# Fitting a minibinder to the helical face of a nucleotidyltransferase

The chemical problem at this site on the target, a nucleotidyltransferase, is its mixed surface. Its helices display leucine, valine, alanine and glycine among polar and charged side chains, and a nearby loop exposes a tyrosine. A binder has to cover the nonpolar patches without stranding the polar groups it shields from water.

Both the structures and the binding outcomes here are computed predictions, not measurements.

Target sequence: MSLELGSLEKAIEALGRSLRVIEAESDSANSDLIETLRAGVVQNFEVAYEQSWKMMKRWLEANVGSVEVDGVTRRQLFRLCHESRLIDDVDAWMGFHKSRNETSHTYDAETADDVFNMAKVFLPAATDVLSRIAARND

Starting binder, 91 residues: GFADFSPDQFEKFYDSNMRQLNELSEYVPENPEAQEKLREGTAVLRELRRKKRQGAPAAVIRSLNGEVFDYKDYLFGELFAFLPARRAANQ

Predicted complex (target, then binder):
Amino acid sequence: MSLELGSLEKAIEALGRSLRVIEAESDSANSDLIETLRAGVVQNFEVAYEQSWKMMKRWLEANVGSVEVDGVTRRQLFRLCHESRLIDDVDAWMGFHKSRNETSHTYDAETADDVFNMAKVFLPAATDVLSRIAARND
Amino acid sequence: GFADFSPDQFEKFYDSNMRQLNELSEYVPENPEAQEKLREGTAVLRELRRKKRQGAPAAVIRSLNGEVFDYKDYLFGELFAFLPARRAANQ
């Protein structure tokens, strides 16, 4: 059974577009616009991260087995993904997870900056996962 | 989620999100669907603030948190590509 990848693909594309838009506005003197664009990048990172790990879980259920993924922690999920060669760096994906959780528990400028910078690192990692899943989606 | 925010953190969150809606409104004035979504987002944020200040149960706050996430997903996921680049050439 093939997985529907459209939602993940759209989320990754939205993140990529938002990063390109903020780069194009990098010289703007309008600080409220820049802050709004950064908030957009953070939002699109959150969506893309959620879509990515959920798609990886669905892939593991279909290709490894539901019993193996039922009730696992996020770290266990990413270790299974590494074993299946969907990702190369479990610690990087745990870093994305931590960044996503921080936006759920606190609201401050330093957290927003950290998550924004993590979004830049996340984009190529998520693109790579999508490519690996797509190559094996049959 | 928002239920975990202190009152001060929530007010900062509210103020920031209202500024974001205002900025988006200034830069996509000709998109009627986006303008309607911006009005919906404003209404959701105002309701969330009211419920938070009243001490509403966490389940109510989480439900409104979901609505905030949904309108932001639309606005930043769909609308973001239409935000205009700043150009002096508009002169």
């Amino acid at each position: 059974m093939s997985l529907e990848l459209g939602s993940l693909e759209k989320a990754i594309e939205a993140l990529g577009r938002s990063l390109r838009v903020i780069e194009a506005e990098s010289d703007s003197a309008n600080s409220d616009l820049i802050e709004t664009l950064r908030a957009g990048v953070v939002q699109n990172f959150e969506v893309a991260y959620e879509q990515s790990w959920k798609m990886m879980k669905r892939w593991l259920e279909a290709n490894v087995g539901s019993v193996e993924v039922d009730g696992v922690t996020r770290r266990q999920l990413f270790r299974l993904c590494h074993e299946s060669r969907l990702i190369d760096d479990v610690d990087a994906w745990m870093g994305f997870h931590k960044s996503r959780n921080e936006t759920s528990h606190t609201y401050d400028a330093e957290t927003a900056d950290d998550v924004f910078n993590m979004a830049k690192v996340f984009l190529p990692a998520a693109t790579d996962v999508l490519s690996r899943i797509a190559a094996r989606n049959d | 989620g928002f239920a975990d925010f202190s009152p001060d953190q929530f007010e900062k969150f509210y103020d920031s999100n209202m500024r974001q809606l205002n900025e988006l409104s200034e830069y996509v004035p000709e998109n009627p669907e986006a303008q309607e979504k911006l009005r919906e987002g404003t209404a959701v944020l105002r309701e969330l603030r009211r419920k938070k200040r009243q001490g509403a149960p966490a389940a109510v706050i989480r439900s409104l948190n979901g609505e905030v996430f949904d309108y932001k997903d639309y606005l930043f996921g769909e609308l973001f590509a239409f935000l205009p680049a700043r150009r002096a050439a508009n002169q």

Every edit is in the binder. Each variant is compared with the reference, meaning the best design so far, initially the starting binder.

## 1. Phe80Ser

Predicted binding under Phe80Ser is severely impaired. In the reference, Phe80 on binder helix 3 rests against target Ser18, Val21, Leu37 and Gly40. With serine, the binder has no reliable placement, probably because a small hydroxyl side chain leaves this largely nonpolar patch uncovered.

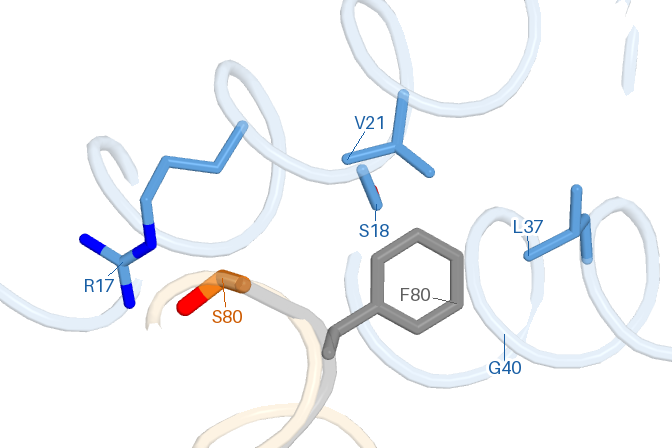
Phe80Ser overlaid on the reference pose, with the old side chain gray, the new one orange, and target Arg17, Ser18, Val21, Leu37 and Gly40 blue. In every panel, a dashed line is a polar contact in that particular model; the text counts only contacts that most of the models share.

## 2. Arg19Val

The Arg19Val variant is expected to bind far less tightly than the reference. Arg19, on binder helix 1, only grazes target Asp32 and Thr36, yet valine leaves the docking uncertain. Such light contacts explain little, though losing a positive charge near target Asp32 and Glu35 may matter.

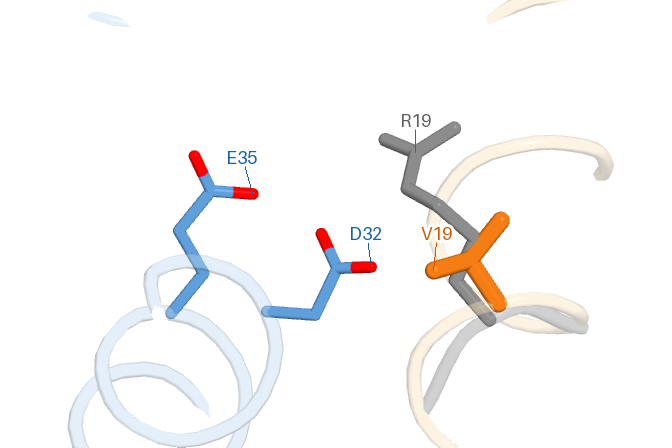
Arg19Val overlaid on the reference pose, beside target Asp32 and Glu35.

## 3. Gly1Tyr

The Gly1Tyr variant is a much weaker predicted binder than the reference. Gly1, in the binder's opening loop, shares a backbone-to-backbone hydrogen bond with target Ser104. No convincing complex emerges with tyrosine, whose bulk may crowd the loop or restrict its backbone.

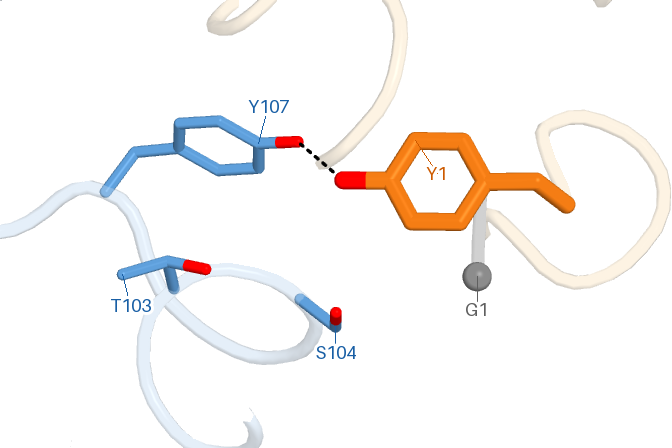
Gly1Tyr with target Thr103, Ser104 and Tyr107.

## 4. Gln20Ser

Variant Gln20Ser is modelled as a badly compromised binder. Gln20 on binder helix 1 lies against target Thr36 and Ala39. Serine is also polar but may be too short to reach them, and the binding position becomes uncertain.

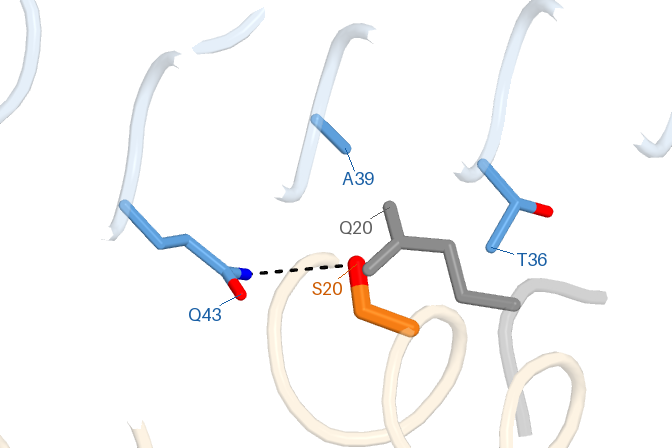
Gln20Ser with target Thr36, Ala39 and Gln43.

## 5. Arg19Leu

Carrying Arg19Leu, the computed complex appears far less stable than the reference. Arginine's glancing contact with target Asp32 and Thr36 gives way to no dependable arrangement. Leucine suits helices better than valine, so their shared result suggests that arginine's charge or reach is what counts.

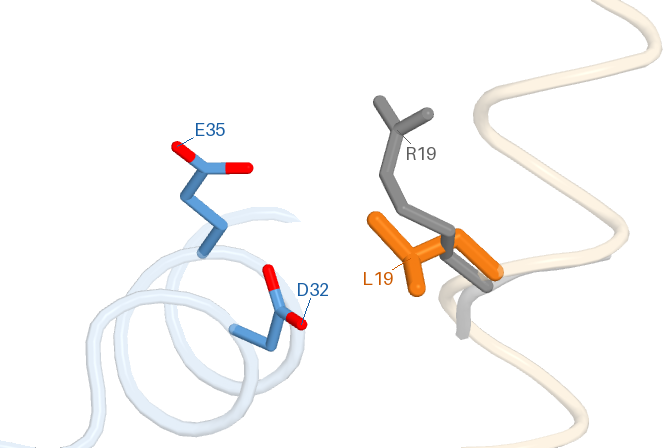
Arg19Leu overlaid on the reference pose, beside target Asp32 and Glu35.

## 6. Phe80Arg

Under Phe80Arg, predicted binding is greatly impaired, and the binder cannot be placed with confidence. Arginine has the size serine lacks, but it would bring a charge to the patch around target Val21 and Leu37. The phenyl ring's nonpolar character therefore seems to matter.

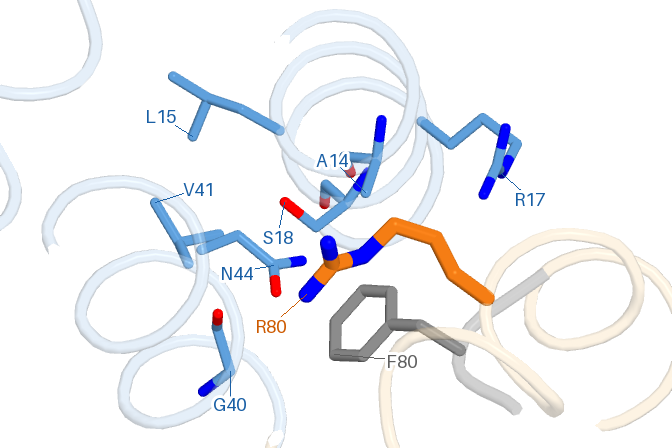
Phe80Arg overlaid on the reference pose, with nearby target residues including Arg17, Ser18, Gly40 and Asn44.

## 7. Tyr27Leu

The Tyr27Leu variant is predicted to bind much less tightly than the reference. Tyr27 on binder helix 1 hydrogen-bonds to target Asn30 and leans on Leu33. Leucine offers nonpolar surface but has less reach and no hydroxyl, which may be why no clear binding mode emerges.

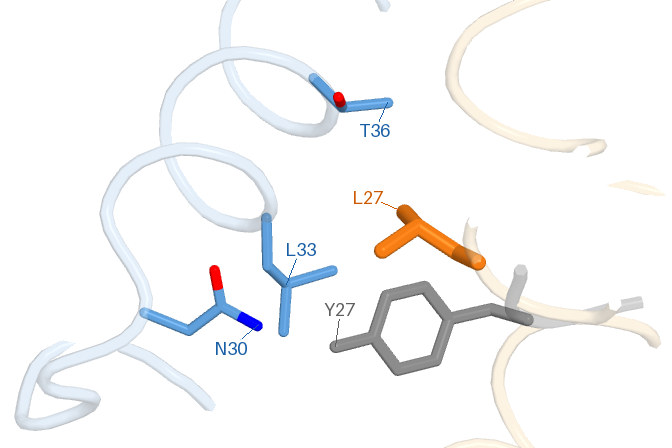
Tyr27Leu with target Asn30, Leu33 and Thr36.

## 8. Phe76Lys

The Phe76Lys variant is computed to be a far weaker binder than the reference. Phe76 on binder helix 3 covers target Thr36, Gly40 and Gln43, with a backbone hydrogen bond to Asn44. Lysine still touches Gly40 and Gln43 and bonds to Asn44, but loses Thr36.

The binder also shifts, breaking the links from its Gly1, Asp4 and Phe5 to target Ser104, His105 and Thr106, respectively. A flat ring probably sits better than a flexible, charged chain over the helix surface that glycine leaves exposed.

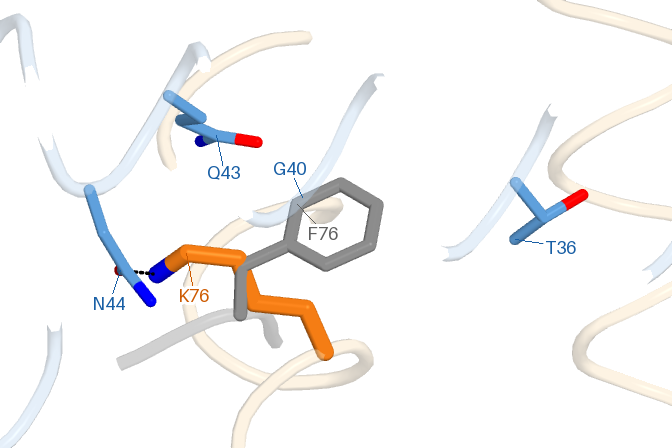
Phe76Lys with target Thr36, Gly40, Gln43 and Asn44.

## 9. Gln20Tyr

Variant Gln20Tyr behaves as a severely compromised binder in the prediction. Glutamine fits against target Thr36 and Ala39, whereas tyrosine yields no trustworthy fit. Its rigid ring may be too bulky for the space between the helices.

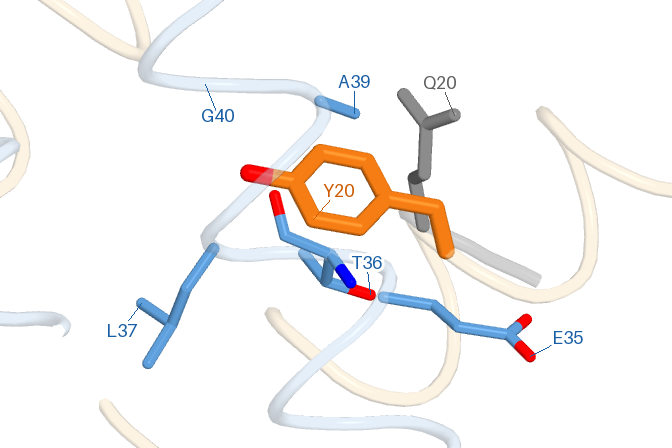
Gln20Tyr overlaid on the reference pose, with target Glu35, Thr36, Leu37, Ala39 and Gly40.

## 10. Gln20Gly

With Gln20Gly, the modelled complex looks much less stable than the reference, and its geometry is unresolved. Glycine has no side chain to offer target Thr36 and Ala39, and it may loosen the binder's helix. Together with serine and tyrosine, it suggests that this position needs roughly glutamine's size and shape.

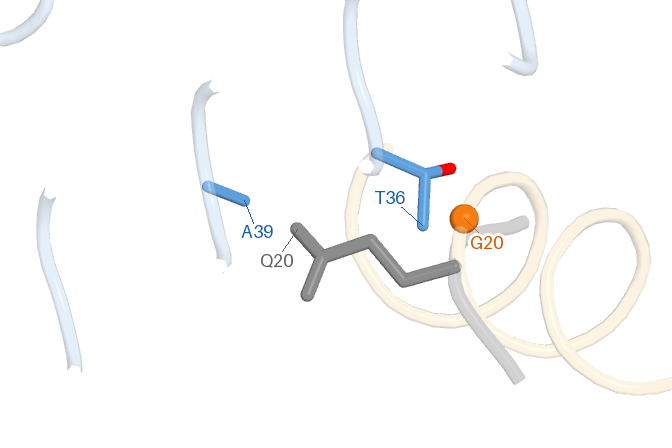
Gln20Gly overlaid on the reference pose, facing target Thr36 and Ala39.

## 11. Phe76Asp

Computed binding under Phe76Asp is sharply impaired, with no credible docking. Where the ring covers target Thr36, Gly40 and Gln43, aspartate would supply a short, charged group that is likely costly to pull out of water.

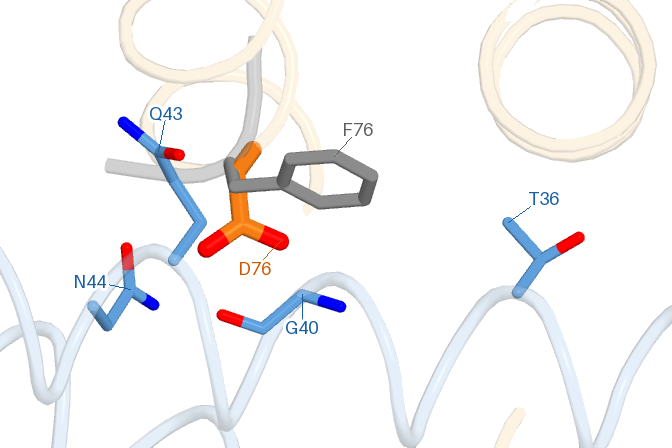
Phe76Asp overlaid on the reference pose, with target Thr36, Gly40, Gln43 and Asn44.

## 12. Lys72Asn

The Lys72Asn variant is expected to hold the target far less tightly than the reference does. Lys72 on binder helix 3 lies against target Gln43. Asparagine is shorter, neutral and less suited to a helix, any of which could account for the variant's uncertain placement.

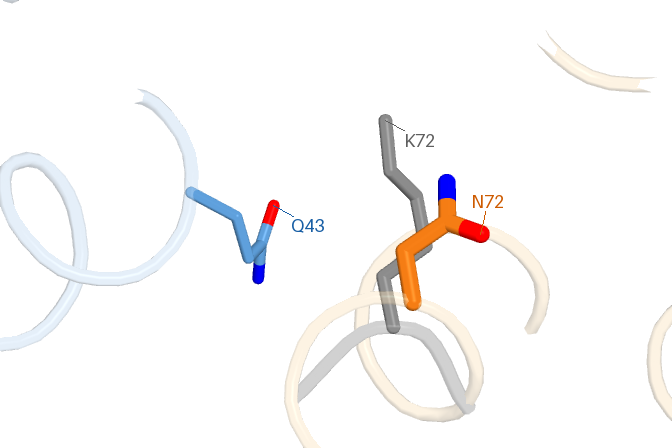
Lys72Asn overlaid on the reference pose, next to target Gln43.

## 13. Lys72Ala

The Lys72Ala variant is a much weaker predicted binder than the reference, again without a well-defined complex. Alanine favors helices, so helix stability alone is an unlikely explanation. Lysine's reach toward target Gln43, or its charge, fits both results better.

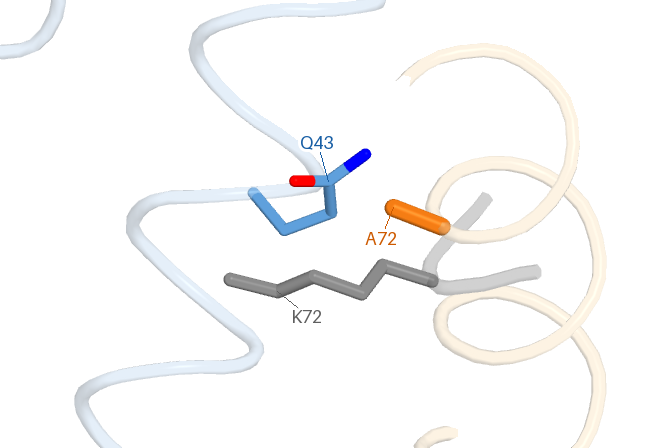
Lys72Ala overlaid on the reference pose, next to target Gln43.

## 14. Phe80Asp

Variant Phe80Asp is modelled as a heavily compromised binder, with no reliable orientation. Aspartate removes the ring that covers target Val21 and Leu37 and adds a charge. Small polar, positive and negative replacements all fare poorly, pointing to a need for hydrophobic bulk.

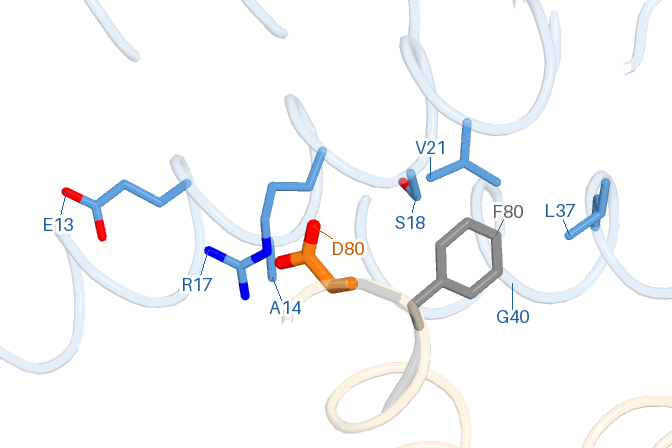
Phe80Asp overlaid on the reference pose, with target residues including Arg17, Ser18, Val21, Leu37 and Gly40.

## 15. Asp8Glu

Carrying Asp8Glu, the predicted complex appears far more stable than the reference. Neither aspartate nor glutamate at this position on binder helix 1 keeps a steady contact with the target. Elsewhere, binder Leu79 gains contact with target Leu37, while binder Gly1 and Asp4 lose their hydrogen bonds to target Ser104 and His105, and binder Phe5 leaves target Thr106.

These contacts do not explain so large a gain. Glutamate's greater helix preference might help indirectly. This variant becomes the reference.

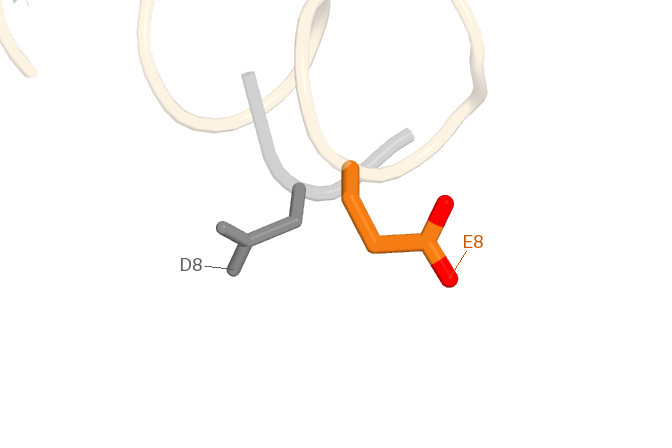
Asp8Glu, with no target residue near enough to be drawn.

## 16. Asp73Gln

With Asp73Gln added, predicted binding is improved. In the reference, Asp73 on binder helix 3 only brushes target Gln43 and Asn44, whereas glutamine hydrogen-bonds to both. Its extra length and its amide, which both donates and accepts hydrogen bonds, plausibly suit these two target amides. Binder Gln9 also gains contact with target Tyr107. The edit is carried forward alongside Asp8Glu.

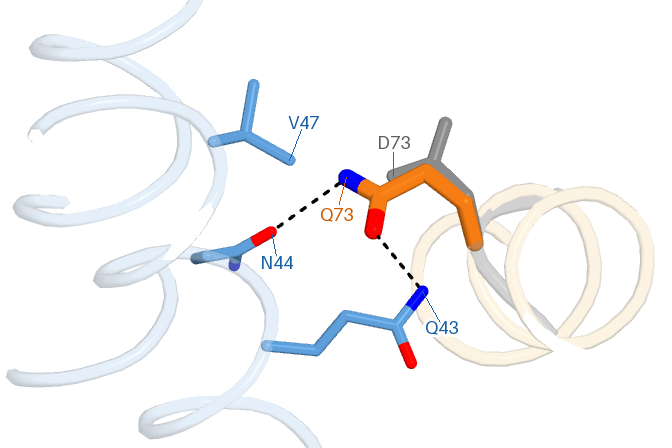
Asp73Gln with target Gln43, Asn44 and Val47.

## 17. Phe76Arg

The Phe76Arg variant is expected to bind less tightly than the reference. Binder Phe76 now covers target Thr36, Ala39, Gly40 and Gln43. Arginine keeps Ala39 and Gly40, hydrogen-bonds to Gln43 and forms a salt bridge with target Glu110, but like lysine it loses Thr36.

Binder Lys72 also pairs with Glu110, and the opening loop rearranges its contacts, while binder Ser16 and Gln20 come away from target Tyr107 and Ala39, respectively. The new polar interactions apparently do not repay the lost packing, and the edit is not kept.

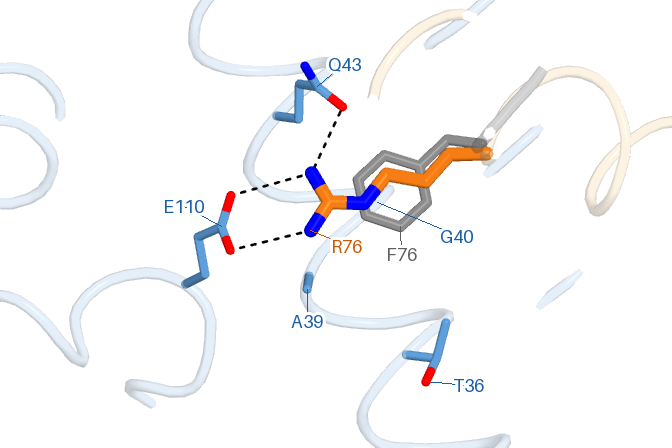
Phe76Arg with target Thr36, Ala39, Gly40, Gln43 and Glu110.

## The final design and what the target wants

The best design overall is Asp8Glu + Asp73Gln, which has a confidently modelled interface and is predicted to bind far better than the start.

Final sequence: GFADFSPEQFEKFYDSNMRQLNELSEYVPENPEAQEKLREGTAVLRELRRKKRQGAPAAVIRSLNGEVFDYKQYLFGELFAFLPARRAANQ

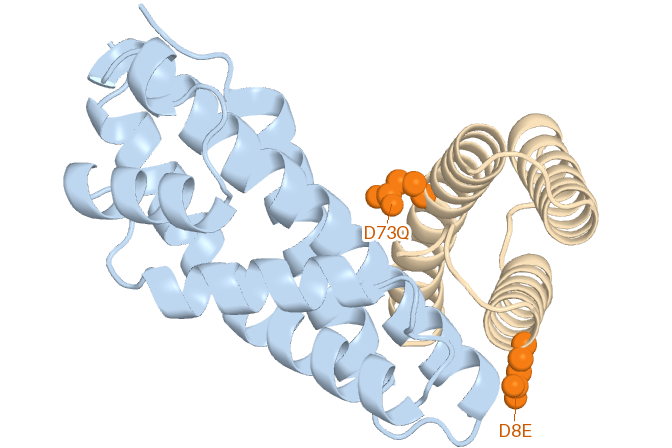
The final complex, with the target pale blue, the binder pale orange, and the Asp8Glu + Asp73Gln side chains as orange spheres.

The predictions favor two nonpolar rings on binder helix 3: Phe76 over target Thr36 and Gly40, and Phe80 against target Val21 and Leu37. Beside them, they prefer a neutral amide, binder Gln73, to aspartate for pairing with target Gln43 and Asn44.

On binder helix 1, they favor the medium-sized Gln20 against target Ala39, the aromatic Tyr27 on target Leu33, and the positive Arg19, which forms a salt bridge with target Glu35 in the final complex. Binder Phe5, Gln9, Lys12, Phe13 and Ser16 gather around target Tyr107, though no variant tests them. Binder Gly1, Glu8 and Lys72 are preferred to the alternatives tried, despite lacking steady contacts in the final interface.

The predictions argue against shortening binder residues 19, 20, 27 or 72, against a bulky ring at 1 or 20, and against trading either helix 3 ring at 76 or 80 for a polar or charged side chain, even when that buys a salt bridge.